A binder for this site on a DUF6197 family protein from Streptomyces had to cover exposed hydrophobic side chains on strands and loops while accommodating the acidic and basic residues of the neighbouring helices. All structures and outcomes described here were computed, with designs judged at the modelled interface, and none was measured.

Target sequence: MSETARILHQAARLIGTYGLHTGAQFAGPSDSFGSLHAPLDACAAIYIAAEGKGPSVFQHDEDASVRLIECSAPAMQAIRALSDALDTEPPYIQITDDHTVAEYVQHVSRWASSPVFSDEQPPSTSEVIGRILRTAEAIDAPRLAA

Starting binder: QLYDVLRGLTPNQQRFLRRLFRRFLRVRRELRRERGEPDSEEQEEEDEREGLRFARSFLEQYRRRR

Predicted starting complex, target first:
């Protein structure tokens, strides 16, 4: 099993265990111990699966949380894989005429929790978990035709 | 100013565009440092104007895709 697929499988398990956080921030309120017992944003779950820890910043500082996630190469590989599997494109930022960056974290996070420019309902927690698992399977399972 | 671009957007839309705008400014600053170029008030003001132009264009383009 590739590391990226393992991370995605673990993220799906975390979301199934603790619930999916929607709205601002990257995690819901936790108990007094600050553990992994809070509902998690999809990108937070991927980060925790990749790094093995749930930073408290996920509960109270959205910008710092995105920066922290973006500093994790294994988390970002998994987030990009999931972003690529979605039916929409990530937001692109044209920095200069020759330099564009993709907002993979916001793409995945907003898909899973709260549409930005649509009145459509977000996917259910089961649909989020299912998409993560299918993405992991596609990565790990190069199969013979048929 | 960013506030004017954000007027009339939902809180979720505002958070989304603020993140894009902040990243625009941060990457611009990082690119200047990578190229050995100075960070001046004039350069920061230009980045802000370009960032606001990007934010307006992004919002326009995104609405058309619906």

The 66-residue minibinder met the target through its second and third helices. Each candidate was made from the current lead, initially this starting design.

## Candidate 1: positions 24 and 66

With Phe24Val and Arg66Met, the binder was predicted to bind far more weakly and was set aside. Phe24 had rested against target Ile93 and Ile95, whereas Arg66 had only grazed the target. Valine may have been too small to cover the isoleucines, but the model gave no reliable placement from which to check.

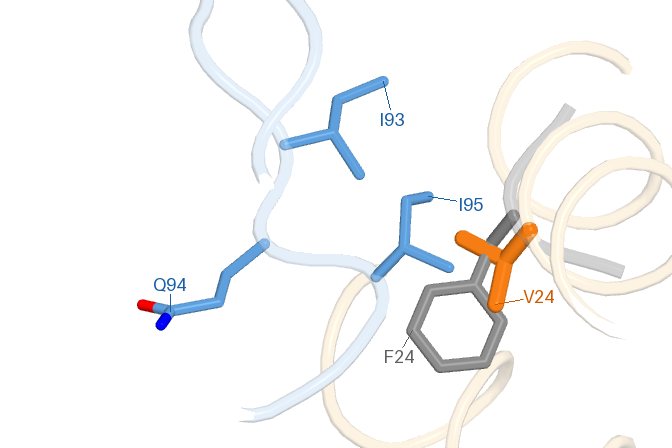
Phe24Val beside target Ile93, Gln94 and Ile95, with the old side chain gray, the new one orange and target residues blue. Throughout, dashed lines are the polar contacts of just the one model drawn; the text goes by what most predictions agree on, which may be fewer bonds.

## Candidate 2: positions 13 and 24

Gln13Arg with Phe24Trp was predicted to be neutral, leaving the lead unchanged. Arg13 preserved the hydrogen bond to the backbone of target Val116 but lost contact with Phe117. Trp24 still covered target Ile95, though no longer Ile93, suggesting that another large aromatic ring was tolerable there.

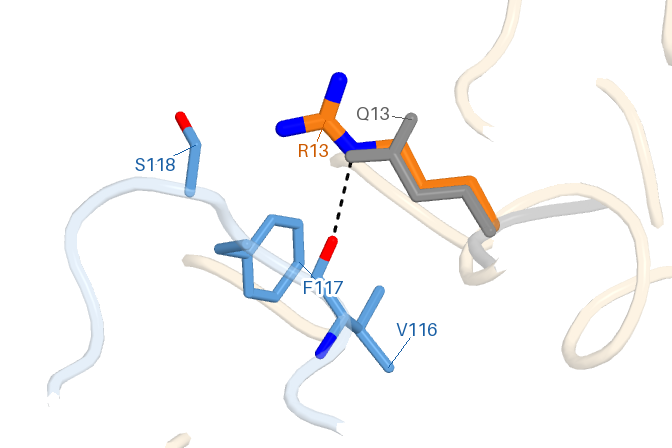
Gln13Arg beside target Val116, Phe117 and Ser118.

## Candidate 3: positions 12 and 28

Asn12Val and Arg28Gln came out far behind in the prediction and were dropped. Asn12 had hydrogen-bonded to target Arg110 and the backbone of Ser114 and Pro115, and Arg28 to the backbone of target Ile95. Valine's side chain cannot form such bonds and glutamine has less reach than arginine, although no dependable complex emerged to show which mattered.

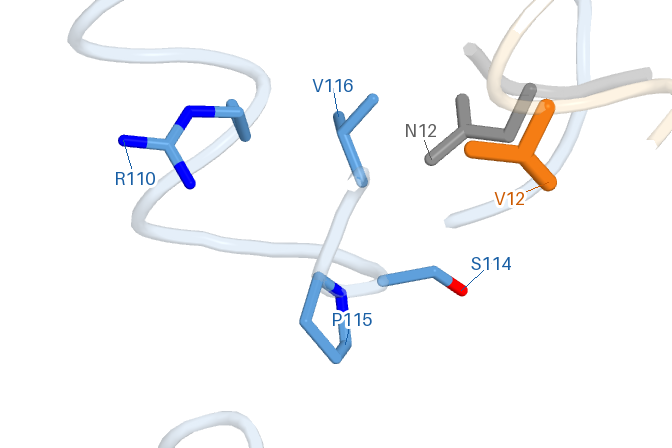
Asn12Val beside target Arg110, Ser114, Pro115 and Val116.

## Candidate 4: positions 12 and 28

Asn12Thr and Arg28His were predicted to diminish binding greatly and were not kept. Once more the binder could not be placed with confidence. Both new side chains can hydrogen-bond, so polarity alone was apparently insufficient at one or both positions.

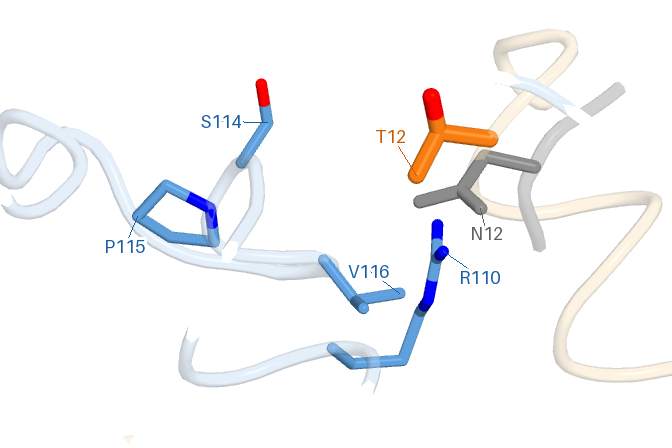
Asn12Thr beside target Arg110, Ser114, Pro115 and Val116.

## Candidate 5: positions 15 and 16

With Arg15Asp and Phe16Leu, the modelled interface improved, and this became the current lead. Arg15 had sat near the like charge of target Arg110. Asp15 formed a salt bridge with it instead, plausibly outweighing its own proximity to target Glu62. Leu16 gave up target Pro91 and Phe117 but kept Gln106 and Val116 and reached Arg110, while binder Tyr62 picked up Pro91.

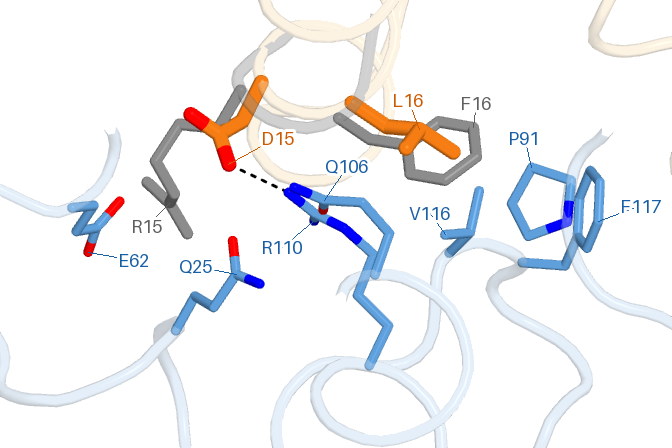
Arg15Asp and Phe16Leu among target Glu62, Pro91, Gln106, Arg110, Val116 and Phe117.

## Candidate 6: positions 12 and 65

Asn12Asp with Arg65Ser was predicted to be strongly deleterious and was discarded. Asp12 hydrogen-bonded to target Ser114, but the bonds to Arg110 and Pro115 disappeared. Aspartate lacks asparagine's amide donor, which may explain the lost bond to the Pro115 backbone. Ser65 also gave up the arginine's contact with target Tyr92.

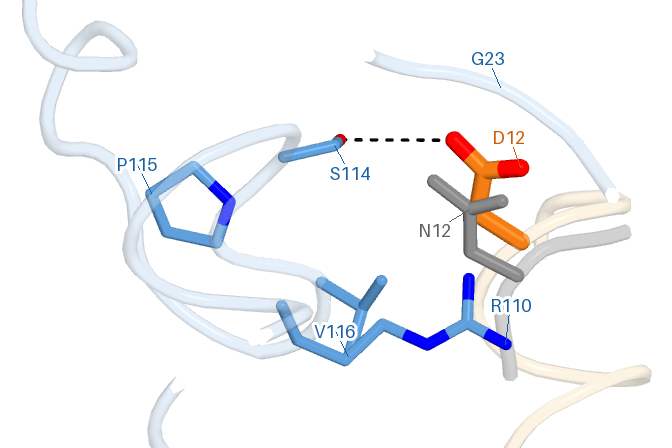
Asn12Asp beside target Arg110, Ser114, Pro115 and Val116.

## Candidate 7: positions 19 and 23

The candidate carrying Arg19Lys and Arg23Lys was predicted to bind more tightly and took over as lead. Lys19 kept the salt bridge to target Glu62 but not to Asp63. Lys23 kept those to target Glu70 and Glu103 but left Val101. Binder Arg26 newly touched target Arg67. Positive charge still faced the acidic patch, but these contacts did not clearly explain the gain.

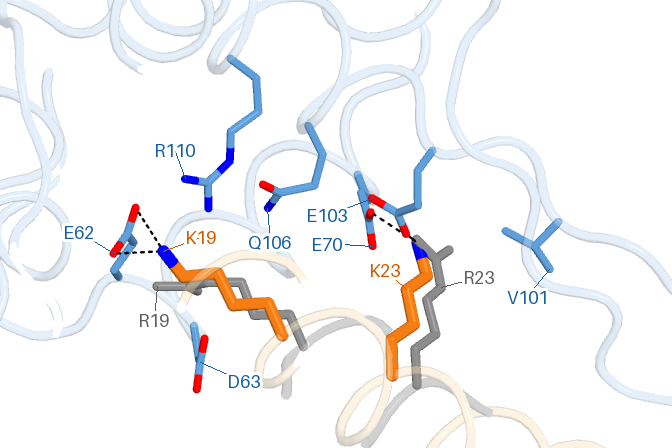
Arg19Lys and Arg23Lys beside target Glu62, Asp63, Glu70 and Glu103.

## Candidate 8: positions 15 and 62

The modelled interface deteriorated sharply with Asp15Arg and Tyr62Arg, so the lead stood. Restoring Arg15 removed the salt bridge to target Arg110. Binder Arg62 still touched target Phe117 but lost Pro91, whose ring probably suited a flat aromatic partner better.

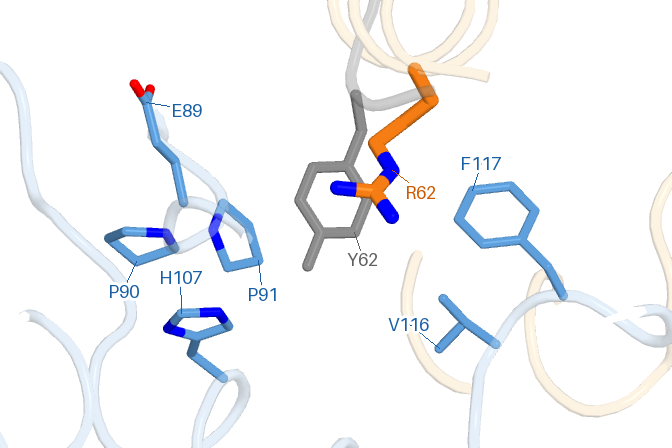
Tyr62Arg beside target Glu89, Pro90, Pro91 and Phe117.

## Candidate 9: positions 54 and 66

Phe54His and Arg66Glu came out behind in the prediction and went no further. His54 traded hydrophobic contact with target Ile93 for a hydrogen bond to the Gln94 backbone. Glu66 bonded to target Ser118 but lost the arginine's salt bridges to Asp119 and Glu120. The new polar contacts apparently did not make up for the losses.

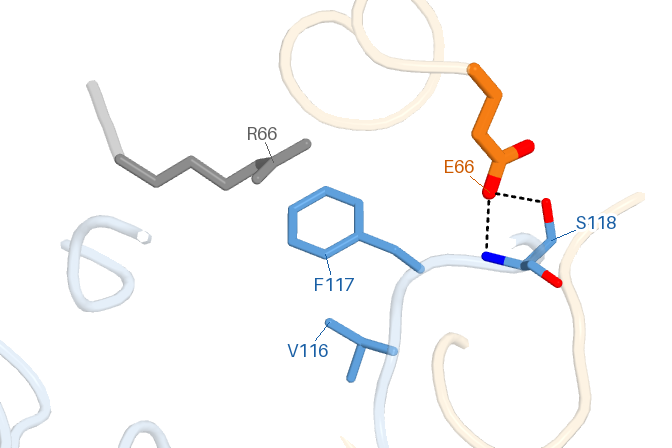
Arg66Glu beside target Val116, Phe117 and Ser118, with the old binder superimposed on the new pose.

## Candidate 10: positions 22 and 66

Arg22Tyr and Arg66Gln were predicted to boost binding, and both entered the lead. Tyr22 surrendered a salt bridge to target Asp63 and found no lasting partner. Gln66 gave up the bridges to target Asp119 and Glu120, stayed against Thr88 and hydrogen-bonded to the Glu89 backbone, as binder Tyr62 now did too. Securing this target loop may have been worth more than the exposed ion pairs.

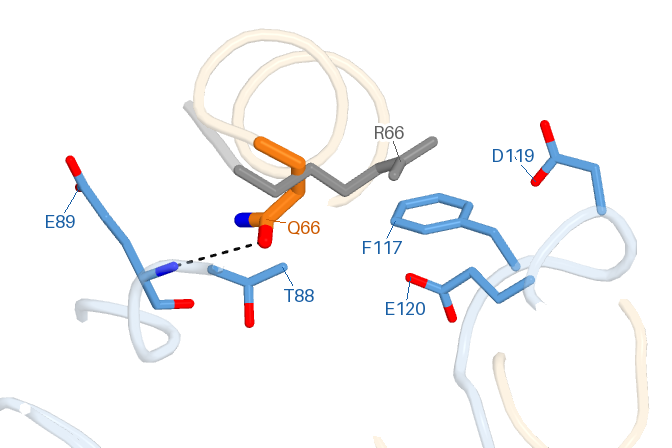
Arg66Gln beside target Thr88, Glu89, Asp119 and Glu120.

## Candidate 11: positions 20 and 28

Much weaker binding was predicted for Leu20Gln with Arg28Glu, and the pair was rejected. No trustworthy arrangement of the complex was found. Glutamine put a polar group where leucine had lain against target Ile93 and Glu103, while glutamate could not donate Arg28's hydrogen bond to the target Ile95 backbone. Either could have been responsible.

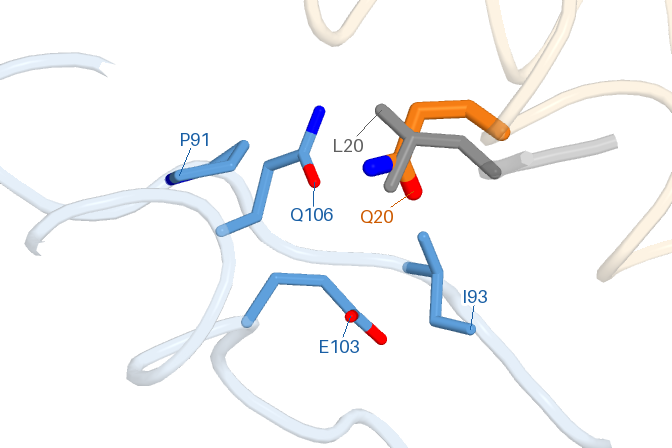
Leu20Gln beside target Pro91, Ile93, Glu103 and Gln106.

## Candidate 12: positions 59 and 62

Leu59Ala with Tyr62Leu was predicted to be deleterious and was not adopted. Ala59 no longer reached target Phe117. Leu62 did, but lost the tyrosine's contacts with target Pro90 and Pro91 and its bond to the Glu89 backbone. The smaller side chains seemed unable to span both target loops.

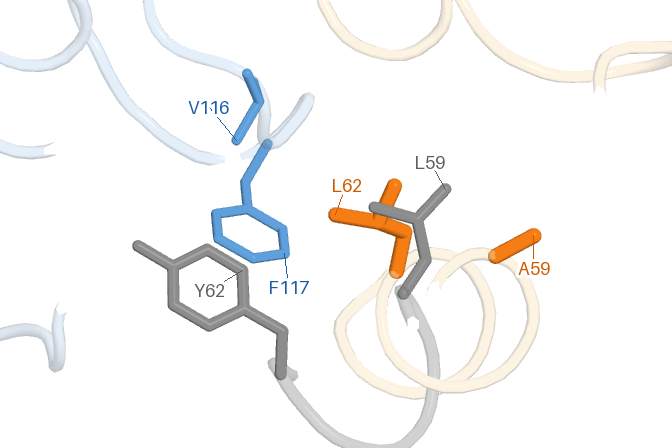
Tyr62Leu and Leu59Ala beside target Val116 and Phe117, with the old binder overlaid on the new pose.

## Candidate 13: positions 18 and 66

Arg18Tyr and Gln66Arg put the design far behind in the prediction, and the lead was retained. Neither residue at position 18 made sustained contact with the target. Arg66 merely brushed target Ser118 and Asp119, and both binder positions 62 and 66 lost their bonds to the target Glu89 backbone, again suggesting that this anchorage mattered.

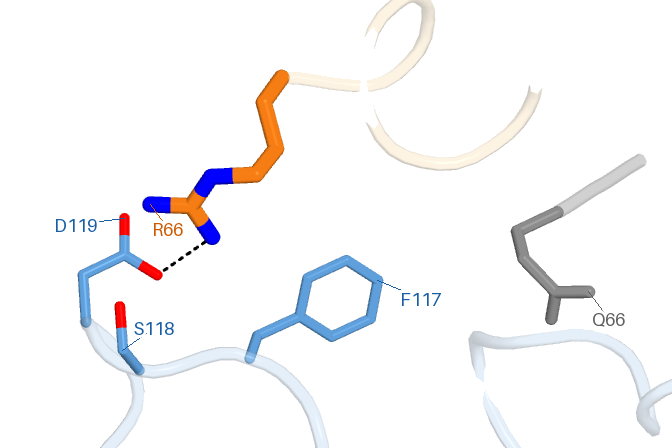
Gln66Arg beside target Phe117, Ser118 and Asp119, with the old binder superimposed on the new pose.

## Candidate 14: positions 13 and 58

Gln13Tyr and Phe58Tyr were predicted to diminish binding and were left out. Tyr58 stayed against target Pro91, while Tyr13 hydrogen-bonded to the backbone of target Arg110 and Trp111 instead of Val116. The binder shifted, perhaps to accommodate that rigid ring, parting Asn12 from its bond to target Pro115, Leu16 from Val116 and Leu20 from Ile93.

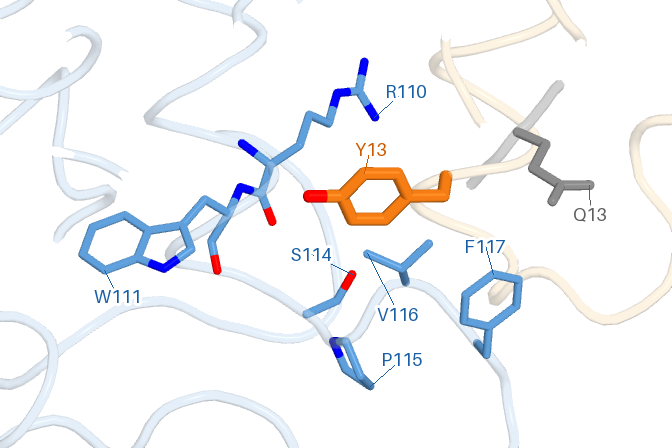
Gln13Tyr beside target Arg110, Trp111, Pro115 and Val116.

## Candidate 15: positions 18 and 65

Arg18Lys and Arg65Met made no appreciable difference in the prediction, so the lead stayed. Lys18, like the arginine, had no consistent target partner. Met65 settled against target Glu89 and Tyr92, which Arg65 had only skimmed, without evident benefit.

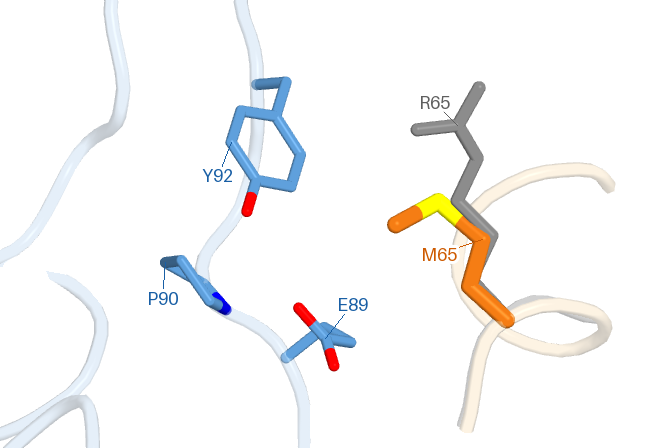
Arg65Met beside target Glu89, Pro90 and Tyr92.

## Candidate 16: positions 20 and 59

With Leu20Met and Leu59Gln, the modelled interface deteriorated greatly, and neither was kept. Met20 retained target Ile93 and Glu103 and added Pro91, which binder Phe58 lost. Gln59 failed to hold target Phe117, as alanine had, consistent with a need for hydrophobic bulk there, though methionine may have shared the blame.

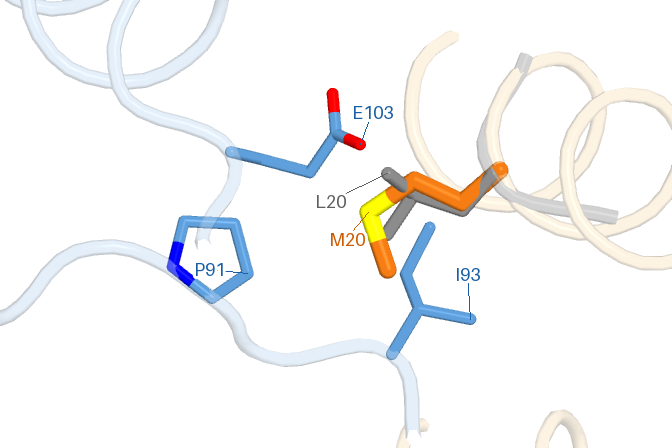
Leu20Met beside target Pro91, Ile93 and Glu103.

## Candidate 17: positions 15 and 31

Asp15Ser with Leu31Phe was predicted to bind more weakly and did not displace the lead. Ser15 offered target Arg110 a hydrogen bond in place of a salt bridge, probably a poorer match for its charge. Phe31 kept target His99 and added Thr96, while binder Leu59 slipped off target Phe117.

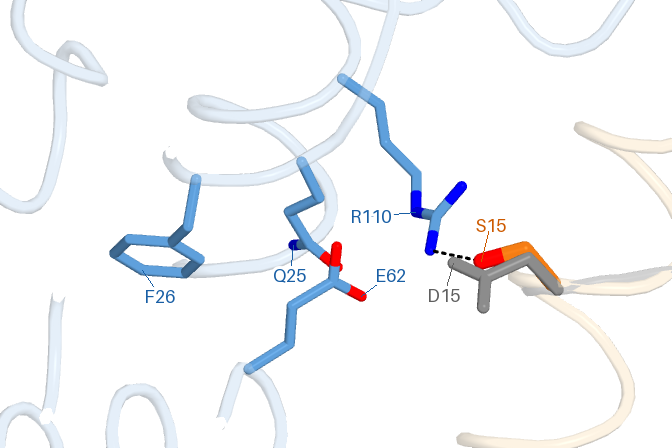
Asp15Ser beside target Gln25, Phe26, Glu62 and Arg110.

## The resulting design

Candidate 10 was the best overall, combining Arg15Asp, Phe16Leu, Arg19Lys, Arg22Tyr, Arg23Lys and Arg66Gln. It was predicted to bind far more tightly than the starting design, with a confidently modelled interface.

Final binder: QLYDVLRGLTPNQQDLLRKLFYKFLRVRRELRRERGEPDSEEQEEEDEREGLRFARSFLEQYRRRQ

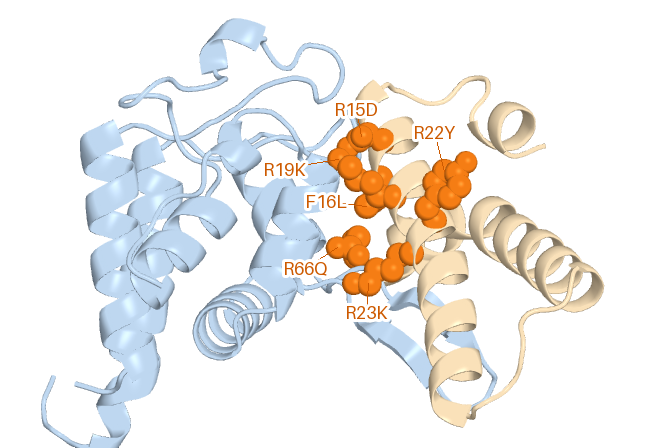
The final complex, with the target pale blue, the binder pale orange and side chains that differ from the start as orange spheres.

## What the predictions favored

Replacements always came in pairs, so preferences at single positions remained inferences. The predictions favored hydrophobic cover of target Ile93 and Ile95 by binder Leu20, Phe54 and a large aromatic at 24. They also favored Leu16 against target Val116, Leu59 against Phe117, and Tyr62 spanning Pro91 and Phe117.

Around this core, the preferred designs had an acid at binder position 15 facing target Arg110, and lysines at 19 and 23 facing target Glu62, Glu70 and Glu103. Binder Asn12, Arg28, Tyr62 and Gln66 supplied hydrogen bonds to the target backbone.

The changes to avoid, by these predictions, were replacing binder Asn12 or Arg28, shrinking the hydrophobic side chains at 24, 59 or 62, making those at 20, 54 or 59 polar, and placing tyrosine at 13 or a positive charge at 15.